Scientist: The target is a KEOPS complex subunit from the TACK group, possibly just one domain. Its site spans beta strands and nearby loops and helix, mixing charged and hydrophobic side chains.

The target sequence is: MRIEAEITLTCDNEKEAEAISMAVSPDNLVTPKELIIETRIMDSNVITLIEYQGEKIATFISTMDDLLDCISTAERAISVINKSMHF

The starting antibody Fv is: VH: QVQLQQSGSEMARPGASVKLPCKASGDTITNFRLHWVKQRHGHGPEWIGNIITNSGSTNYAEKFKNKVTLTVDRSSRTVYMHLSRLTSEDSAVYYCTRYSLFDGKSYWGQGTSLTVSS VL: DILMTQTPLSLPVSLGDQASISCRSSQNLEENFGFIYLEWYLQRPGQSPKLLIYKVSNRYSGVPDRFSGSGSGTDFTLKISRVEAEDLGIYYCFQDATSTPTFGGGTKLEIK

The predicted pose of the binder on its target:
Amino acid sequence: MRIEAEITLTCDNEKEAEAISMAVSPDNLVTPKELIIETRIMDSNVITLIEYQGEKIATFISTMDDLLDCISTAERAISVINKSMHF
Amino acid sequence: QVQLQQSGSEMARPGASVKLPCKASGDTITNFRLHWVKQRHGHGPEWIGNIITNSGSTNYAEKFKNKVTLTVDRSSRTVYMHLSRLTSEDSAVYYCTRYSLFDGKSYWGQGTSLTVSS
Amino acid sequence: DILMTQTPLSLPVSLGDQASISCRSSQNLEENFGFIYLEWYLQRPGQSPKLLIYKVSNRYSGVPDRFSGSGSGTDFTLKISRVEAEDLGIYYCFQDATSTPTFGGGTKLEIK
């Protein structure tokens, strides 16, 4: 089966978008061989497109969950840095 | 724009091997699935196999498993198709093609014409 | 492997005619979710294949609106509302829904 999906994340600013885009870059991710991930920035949006080509939908779902966790971690790290700078 | 650059013509003798390049450019995407297609004169196209450029992971049509090896040079963004034990049946045009997620469609190289003759 | 069967093998027409080309897959190209990855190509003599239609019904940039694609499941159709001389050549359907993509055998559109 082949599945395409889109995750669009609206960020507060372009620097946050750039940081998240780098975190989910294929160069910085270990991805299953069934998956191709393309990420682009448009304004302050991070657009991540995913292509899955495999036999089990569960593999796709678990990878989507992992990708969302990676995004969430990047958002928290950026938030911590911003709070430290206001100190 | 996505661009796939191939050599125009290649010549080889029967029994030899050849290495056909496909260089990707035109966008910032470095990890994608690149496919190869064979078309003999007067015949329809045939899918050969593909490679994922980041991992080097390959998948081949059964007909080509013992004929073709795909490799990638990430630094030059070039995929190579290695054809071994050449015969006249390997004389064909060979295309590389890539699907773009953002464009929702496939892009094709111009093709390499391989001639195998004594 | 999914067999893609095109009919007819040869389609003689007069300029201005409507043409209809059929493509049938040996397996359903629509599994559970997502798009149907069915494409149509035109190959003119001495040229590489040119993409006309992707994902069943979407025209590639610059393709005239006289070309339309339709279908679902196992049955797909390419229609040309008014054939022009530039439309002559061999049409191929192509599925990229599985790990082993396959082409149809081709339909030659030619002058009667």
């Amino acid at each position: 089966m082949r599945i395409e999906a889109e995750i669009t994340l609206t960020c507060d600013n372009e620097k946050e978008a750039e940081a998240i885009s780098m975190a989910v870059s294929p160069d910085n991710l270990v991805t299953p061989k069934e998956l191709i991930i393309e990420t682009r920035i448009m304004d302050s949006n991070v657009i991540t497109l995913i292509e899955y080509q495999g036999e089990k939908i569960a593999t796709f779902i678990s990878t989507m969950d992992d990708l969302l966790d990676c995004i969430s971690t990047a958002e928290r790290a950026i938030s911590v840095i911003n709070k430290s700078m206001h100190f | 724009q996505v661009q796939l650059q191939q050599s125009g013509s290649e010549m080889a003798r029967p029994g030899a091997s050849v290495k056909l390049p496909c260089k990707a450019s035109g966008d910032t995407i470095t990890n994608f699935r690149l496919h190869w297609v064979k078309q003999r004169h007067g015949h329809g196209p045939e899918w050969i196999g593909n490679i994922i450029t980041n991992s080097g992971s390959t998948n081949y049509a059964e007909k080509f498993k013992n004929k073709v090896t795909l490799t990638v040079d990430r630094s030059s963004r070039t995929v190579y198709m290695h054809l071994s034990r050449l015969t006249s049946e390997d004389s064909a045009v060979y295309y590389c093609t890539r699907y773009s997620l953002f464009d929702g469609k496939s892009y094709w190289g111009q093709g390499t014409s391989l001639t195998v003759s004594s | 492997d999914i067999l893609m069967t095109q009919t007819p093998l040869s389609l003689p027409v007069s300029l201005g005619d409507q043409a209809s080309i059929s493509c049938r897959s040996s397996q359903n190209l629509e599994e559970n979710f997502g798009f149907i990855y069915l494409e149509w190509y035109l190959q003119r003599p001495g040229q590489s294949p040119k993409l006309l239609i992707y994902k069943v019904s979407n025209r590639y940039s610059g393709v005239p609106d006289r070309f339309s694609g339709s279908g679902s499941g196992t049955d797909f159709t390419l229609k040309i509302s008014r054939v022009e001389a530039e439309d002559l050549g061999i049409y191929y359907c192509f599925q990229d829904a599985t790990s082993t993509p396959t082409f149809g055998g081709g339909t030659k559109l030619e002058i009667k």

Colleague: Numbering is sequential along each chain. All structures and shifts in binding here are predictions, not measurements.

Scientist: The first trial pairs heavy-chain F32Y with light-chain N32P. The old residues graze target I36 and M1, respectively. What happens?

Colleague: Predicted binding is about the same, so the start remains the running best. Tyrosine still only brushes target I36, and proline has no steady contact. Both positions seem peripheral here.

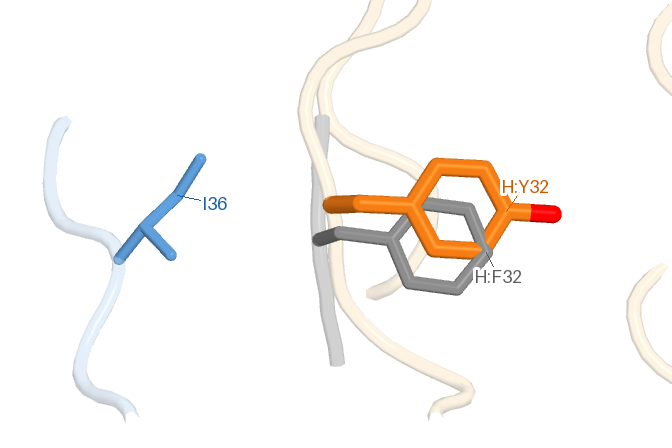
Heavy-chain F32Y is shown near target I36, with the old side chain gray, the new one orange and target residues blue. Only one of the repeated predictions is pictured each time, with dashes for its possible hydrogen bonds; some don't hold up in repeat predictions, and the text doesn't count them.

Scientist: Next are heavy-chain S57T and Y99R. Serine rests against target K33, and tyrosine hydrogen-bonds to target E4.

Colleague: Predicted binding holds level, and neither is kept. Threonine adds a hydrogen bond to the target K33 backbone while arginine loses contact, so gain and loss may cancel.

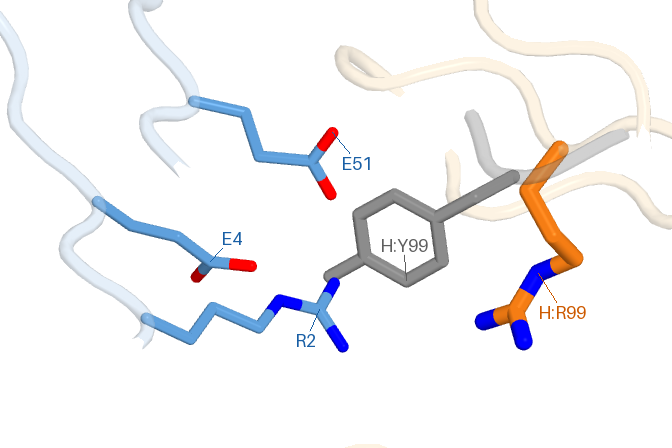
Heavy-chain Y99R is shown with target R2, E4 and E51.

Scientist: What about heavy-chain S57R, L101R and F102Q with light-chain Y37E? Serine meets target K33, leucine and phenylalanine cover the strands around target L49, and tyrosine contacts target R2 and E4.

Colleague: That design is predicted to bind far more weakly and is dropped. Its placement is too uncertain to read contacts. Polar replacements probably suit the hydrophobic patch poorly, though no single change can be blamed.

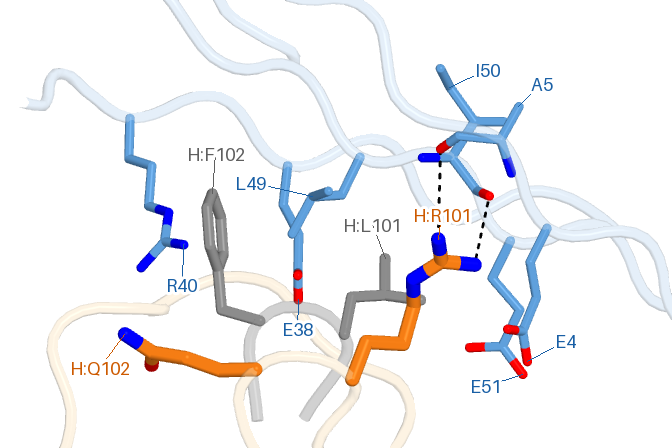
Heavy-chain L101R and F102Q are shown with target E38, R40, L49 and E51.

Scientist: Then come heavy-chain L101N and light-chain K55N. Leucine lies across target L49, I50 and E51, and lysine forms a salt bridge with target E4.

Colleague: The pair is predicted to destabilize the complex greatly, so the start stands. Again no reliable arrangement emerges. Removing both hydrophobic cover and a complementary charge is a plausible cause.

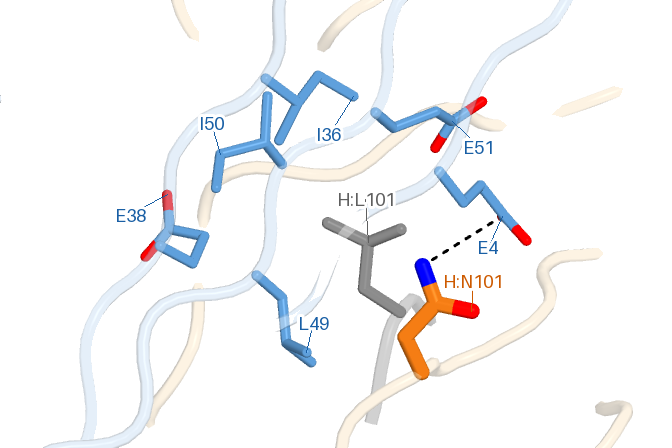
Heavy-chain L101N is shown with target E4, E38, L49 and E51.

Scientist: Now take heavy-chain G104K with light-chain E31N, F35T and S99V. Glycine has no steady contact, glutamate touches target M1, phenylalanine meets target E4, and serine grazes target Q53.

Colleague: Together they are predicted to boost binding, and all enter the running best. Asparagine hydrogen-bonds to the target R2 backbone, and valine lies against target Q53, G54 and E55. Lysine brushes target E6, while threonine loses contact. The new backbone bond and loop coverage may outweigh lost bonds to target E4 and E38.

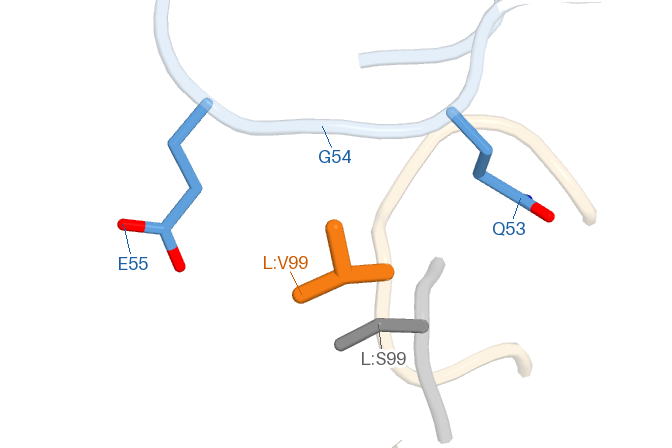
Light-chain S99V is shown with target Q53, G54 and E55.

Scientist: How do light-chain N32P and P101S fare? The asparagine now sits against target M1 and I57, and the old proline skims target Q53.

Colleague: This design is predicted to bind more tightly and becomes the running best. Both positions keep their contacts, which leaves the gain unexplained. The new proline might steady a loop that now reaches the target.

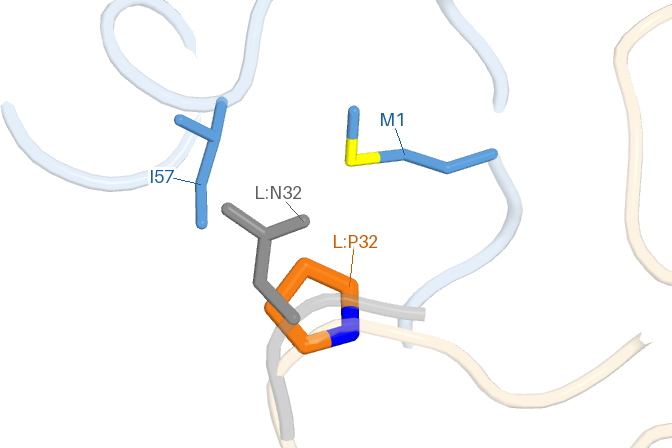
Light-chain N32P is shown with target M1 and I57.

Scientist: And heavy-chain F32Y with light-chain V99N? Phenylalanine grazes target I36, and valine rests on target G54.

Colleague: Predicted binding hardly moves, and neither is retained. Tyrosine stays marginal, while asparagine hydrogen-bonds to target E55 and the G54 backbone. That loop apparently accepts either a polar or a nonpolar partner.

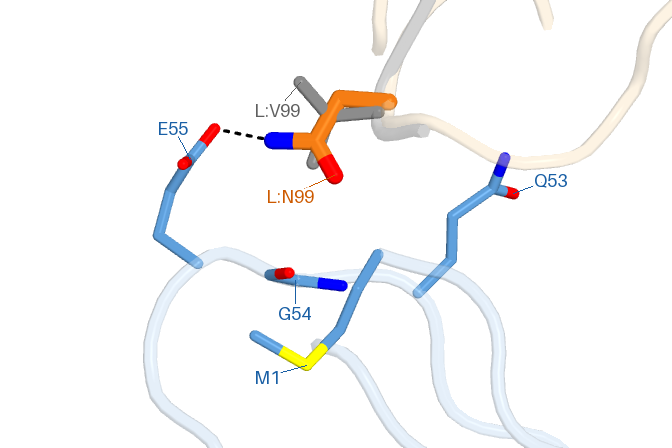
Light-chain V99N is shown with target Q53, G54 and E55.

Scientist: Next are light-chain F33I and D96Y. Phenylalanine contacts target I3 and F60. Aspartate forms a salt bridge with target R2 and a hydrogen bond with Q53.

Colleague: They are predicted to diminish binding and are discarded. Isoleucine scarcely reaches target I3, and tyrosine touches target R2 without pairing its charge. Either loss could be responsible.

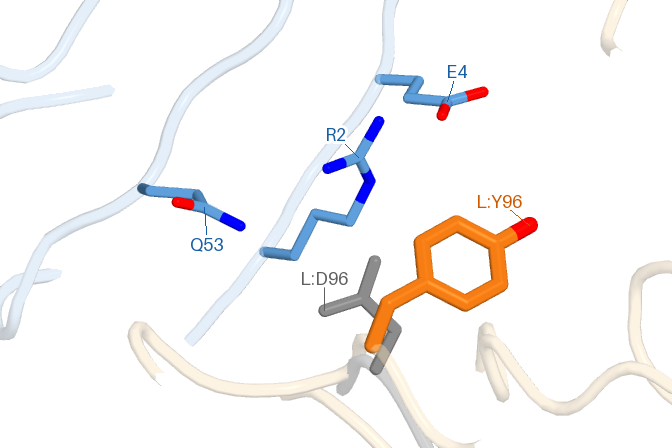
Light-chain D96Y is shown with target R2, E4 and Q53.

Scientist: What of light-chain F33Y and Y37R? That phenylalanine meets target I3 and F60, while the old tyrosine lies along target R2 and E4, bonding to the E4 backbone.

Colleague: The design is predicted to bind more weakly, so the running best stays. The new tyrosine keeps the ring's contacts and adds target F87. Arginine pairs with target E4 but approaches R2, where repulsion may outweigh the salt bridge.

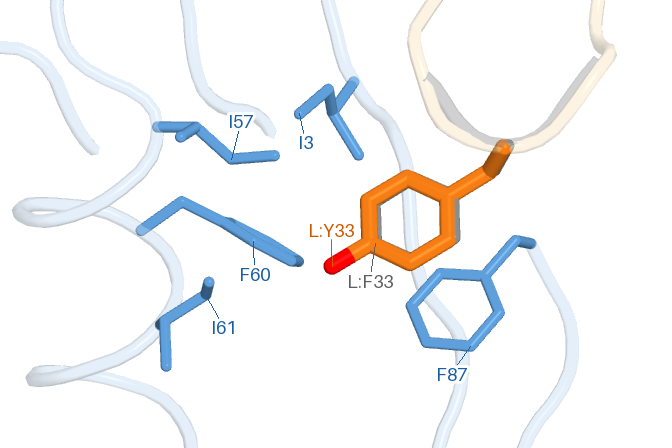
Light-chain F33Y is shown with target I3, F60 and F87.

Scientist: Consider heavy-chain R33K with light-chain Y37L. Arginine pairs with target E51 and hydrogen-bonds to Q53 and the E34 backbone. Tyrosine spans target R2 and E4.

Colleague: These are predicted to destabilize the complex and are left out. Lysine retains target E51 and Q53 but loses E34 and nears the positive R2. Leucine touches only target R2. Each sacrifices a backbone hydrogen bond, which probably contributes.

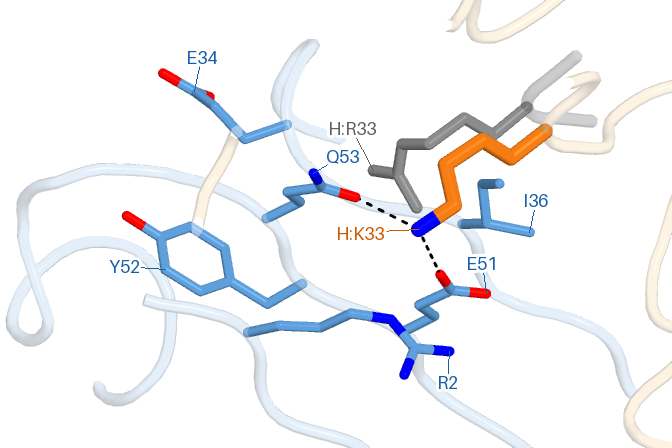
Heavy-chain R33K is shown with target R2, E34, E51 and Q53.

Scientist: And heavy-chain S57D with light-chain D96S? The old serine touches target K33, and the old aspartate engages target R2 and Q53.

Colleague: Binding is predicted to stay similar, and neither carries forward. The new aspartate still touches target K33, and the new serine hydrogen-bonds to target R2. A small polar residue may therefore substitute for that salt bridge.

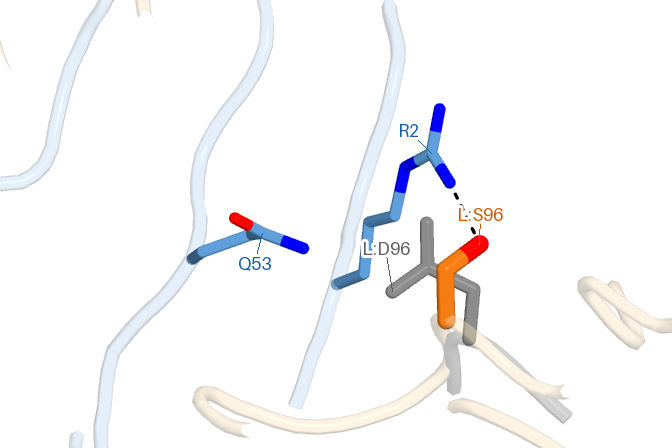
Light-chain D96S is shown with target R2 and Q53.

Scientist: Now come heavy-chain I52A and S55K with light-chain P32I and Y37I. On the target, isoleucine contacts E34 and I36, serine K33, proline M1 and I57, and tyrosine R2 and E4.

Colleague: The set is predicted to diminish binding and is not kept. Lysine gains a bond to the target T31 backbone, but alanine loses target E34. The new isoleucines give up target M1 and the E4 backbone bond. Those losses may add up.

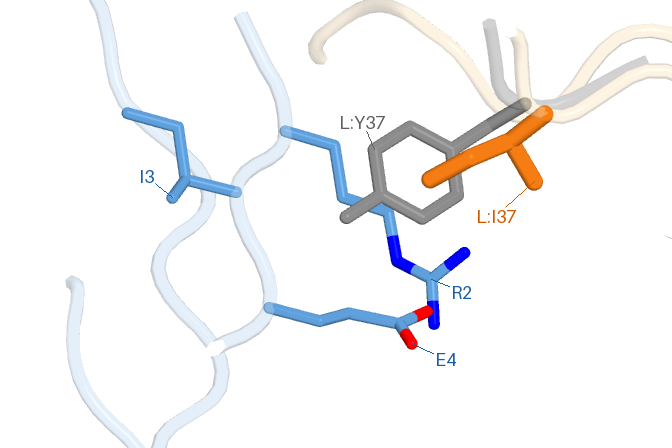
Light-chain Y37I is shown with target R2, I3 and E4.

Scientist: What about heavy-chain S100D and light-chain T98Y? Serine has no lasting contact, and threonine's backbone hydrogen-bonds to target Q53.

Colleague: They are predicted to stabilize the complex, and both join the running best. Aspartate makes no steady contact and tyrosine keeps the backbone bond, so any benefit looks indirect. Heavy-chain F102 gains target E38 and T39, and heavy-chain N31 gains target I36, although heavy-chain L101 loses some contact.

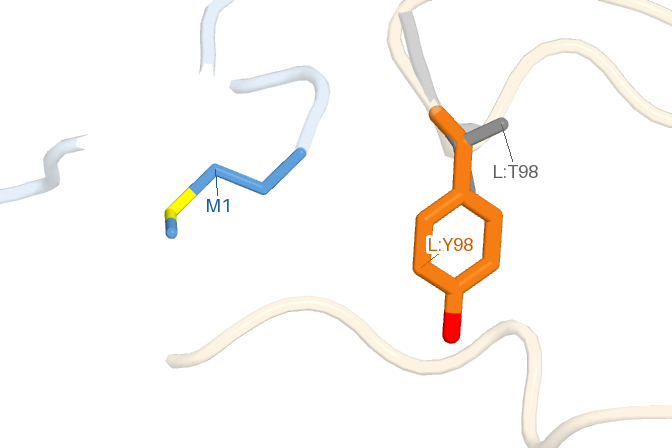
Light-chain T98Y is shown with target M1.

Scientist: Then take heavy-chain F32Y with light-chain A97V. Phenylalanine skims target I36, and alanine bonds backbone to backbone with target R2.

Colleague: Predicted binding is essentially unchanged, so neither stays. Tyrosine remains peripheral, and valine keeps the bond while adding target M1. The backbone probably matters more there than the side chain.

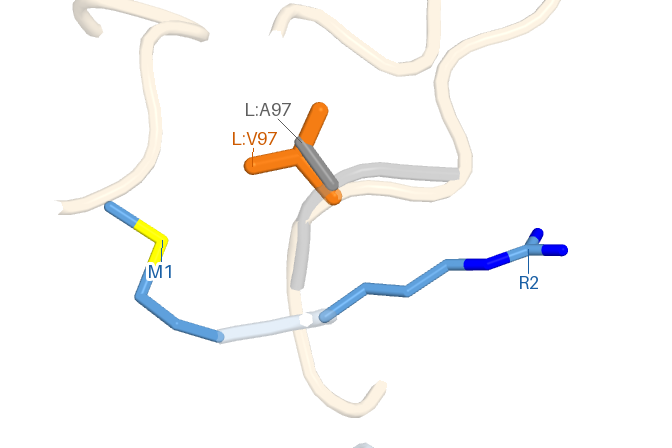
Light-chain A97V is shown with target M1 and R2.

Scientist: And heavy-chain F102L and K104H? Phenylalanine covers target E38, T39, R40, I47 and L49, while lysine brushes target E6.

Colleague: The complex is predicted to be about as stable, and the running best stands. Leucine keeps only target L49, and histidine has no steady contact. Hydrophobic character may count for more than the ring itself.

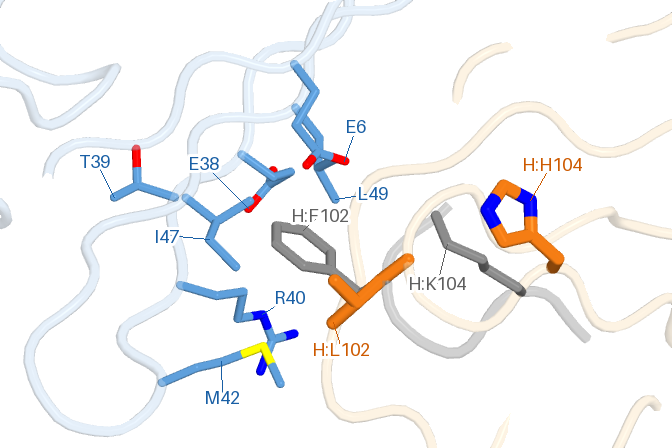
Heavy-chain F102L and K104H are shown with target E6, E38, R40, I47 and L49.

Scientist: Which design is best overall?

Colleague: It carries heavy-chain S100D and G104K with light-chain E31N, N32P, F35T, T98Y, S99V and P101S. It is predicted to bind far more tightly than the start, with a confidently modelled interface.

Its sequence is: VH: QVQLQQSGSEMARPGASVKLPCKASGDTITNFRLHWVKQRHGHGPEWIGNIITNSGSTNYAEKFKNKVTLTVDRSSRTVYMHLSRLTSEDSAVYYCTRYDLFDKKSYWGQGTSLTVSS VL: DILMTQTPLSLPVSLGDQASISCRSSQNLENPFGTIYLEWYLQRPGQSPKLLIYKVSNRYSGVPDRFSGSGSGTDFTLKISRVEAEDLGIYYCFQDAYVTSTFGGGTKLEIK

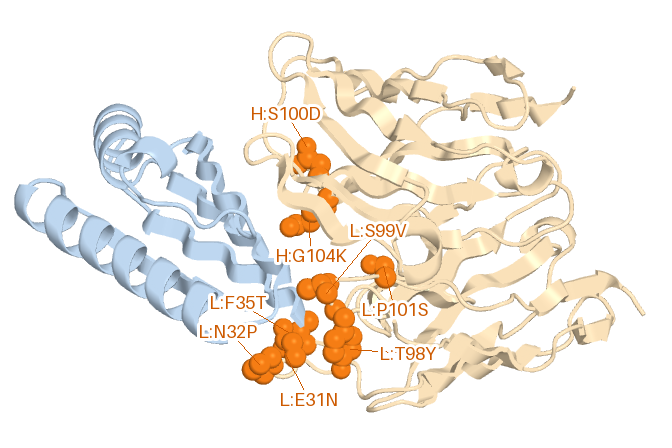
The final complex is shown with the target pale blue, the binder pale orange and side chains that differ from the start as orange spheres.

Scientist: So what does this target want from a binder?

Colleague: The changes came in groups, so individual roles are inferred. The predictions favor hydrophobic residues at heavy-chain 101 and 102 over target L49, and heavy-chain R33 linking target E34, E51 and Q53. They favor an aromatic ring at light-chain 33 against target I3 and F60, with light-chain N31 and P32 beside the target's first residues.

Around target R2 and E4, they favor light-chain Y37 and K55, plus a small polar or acidic residue at light-chain 96. They argue against making the hydrophobic heavy-chain pair polar, giving up hydrogen bonds to the target backbone, or bringing positive charge close to target R2.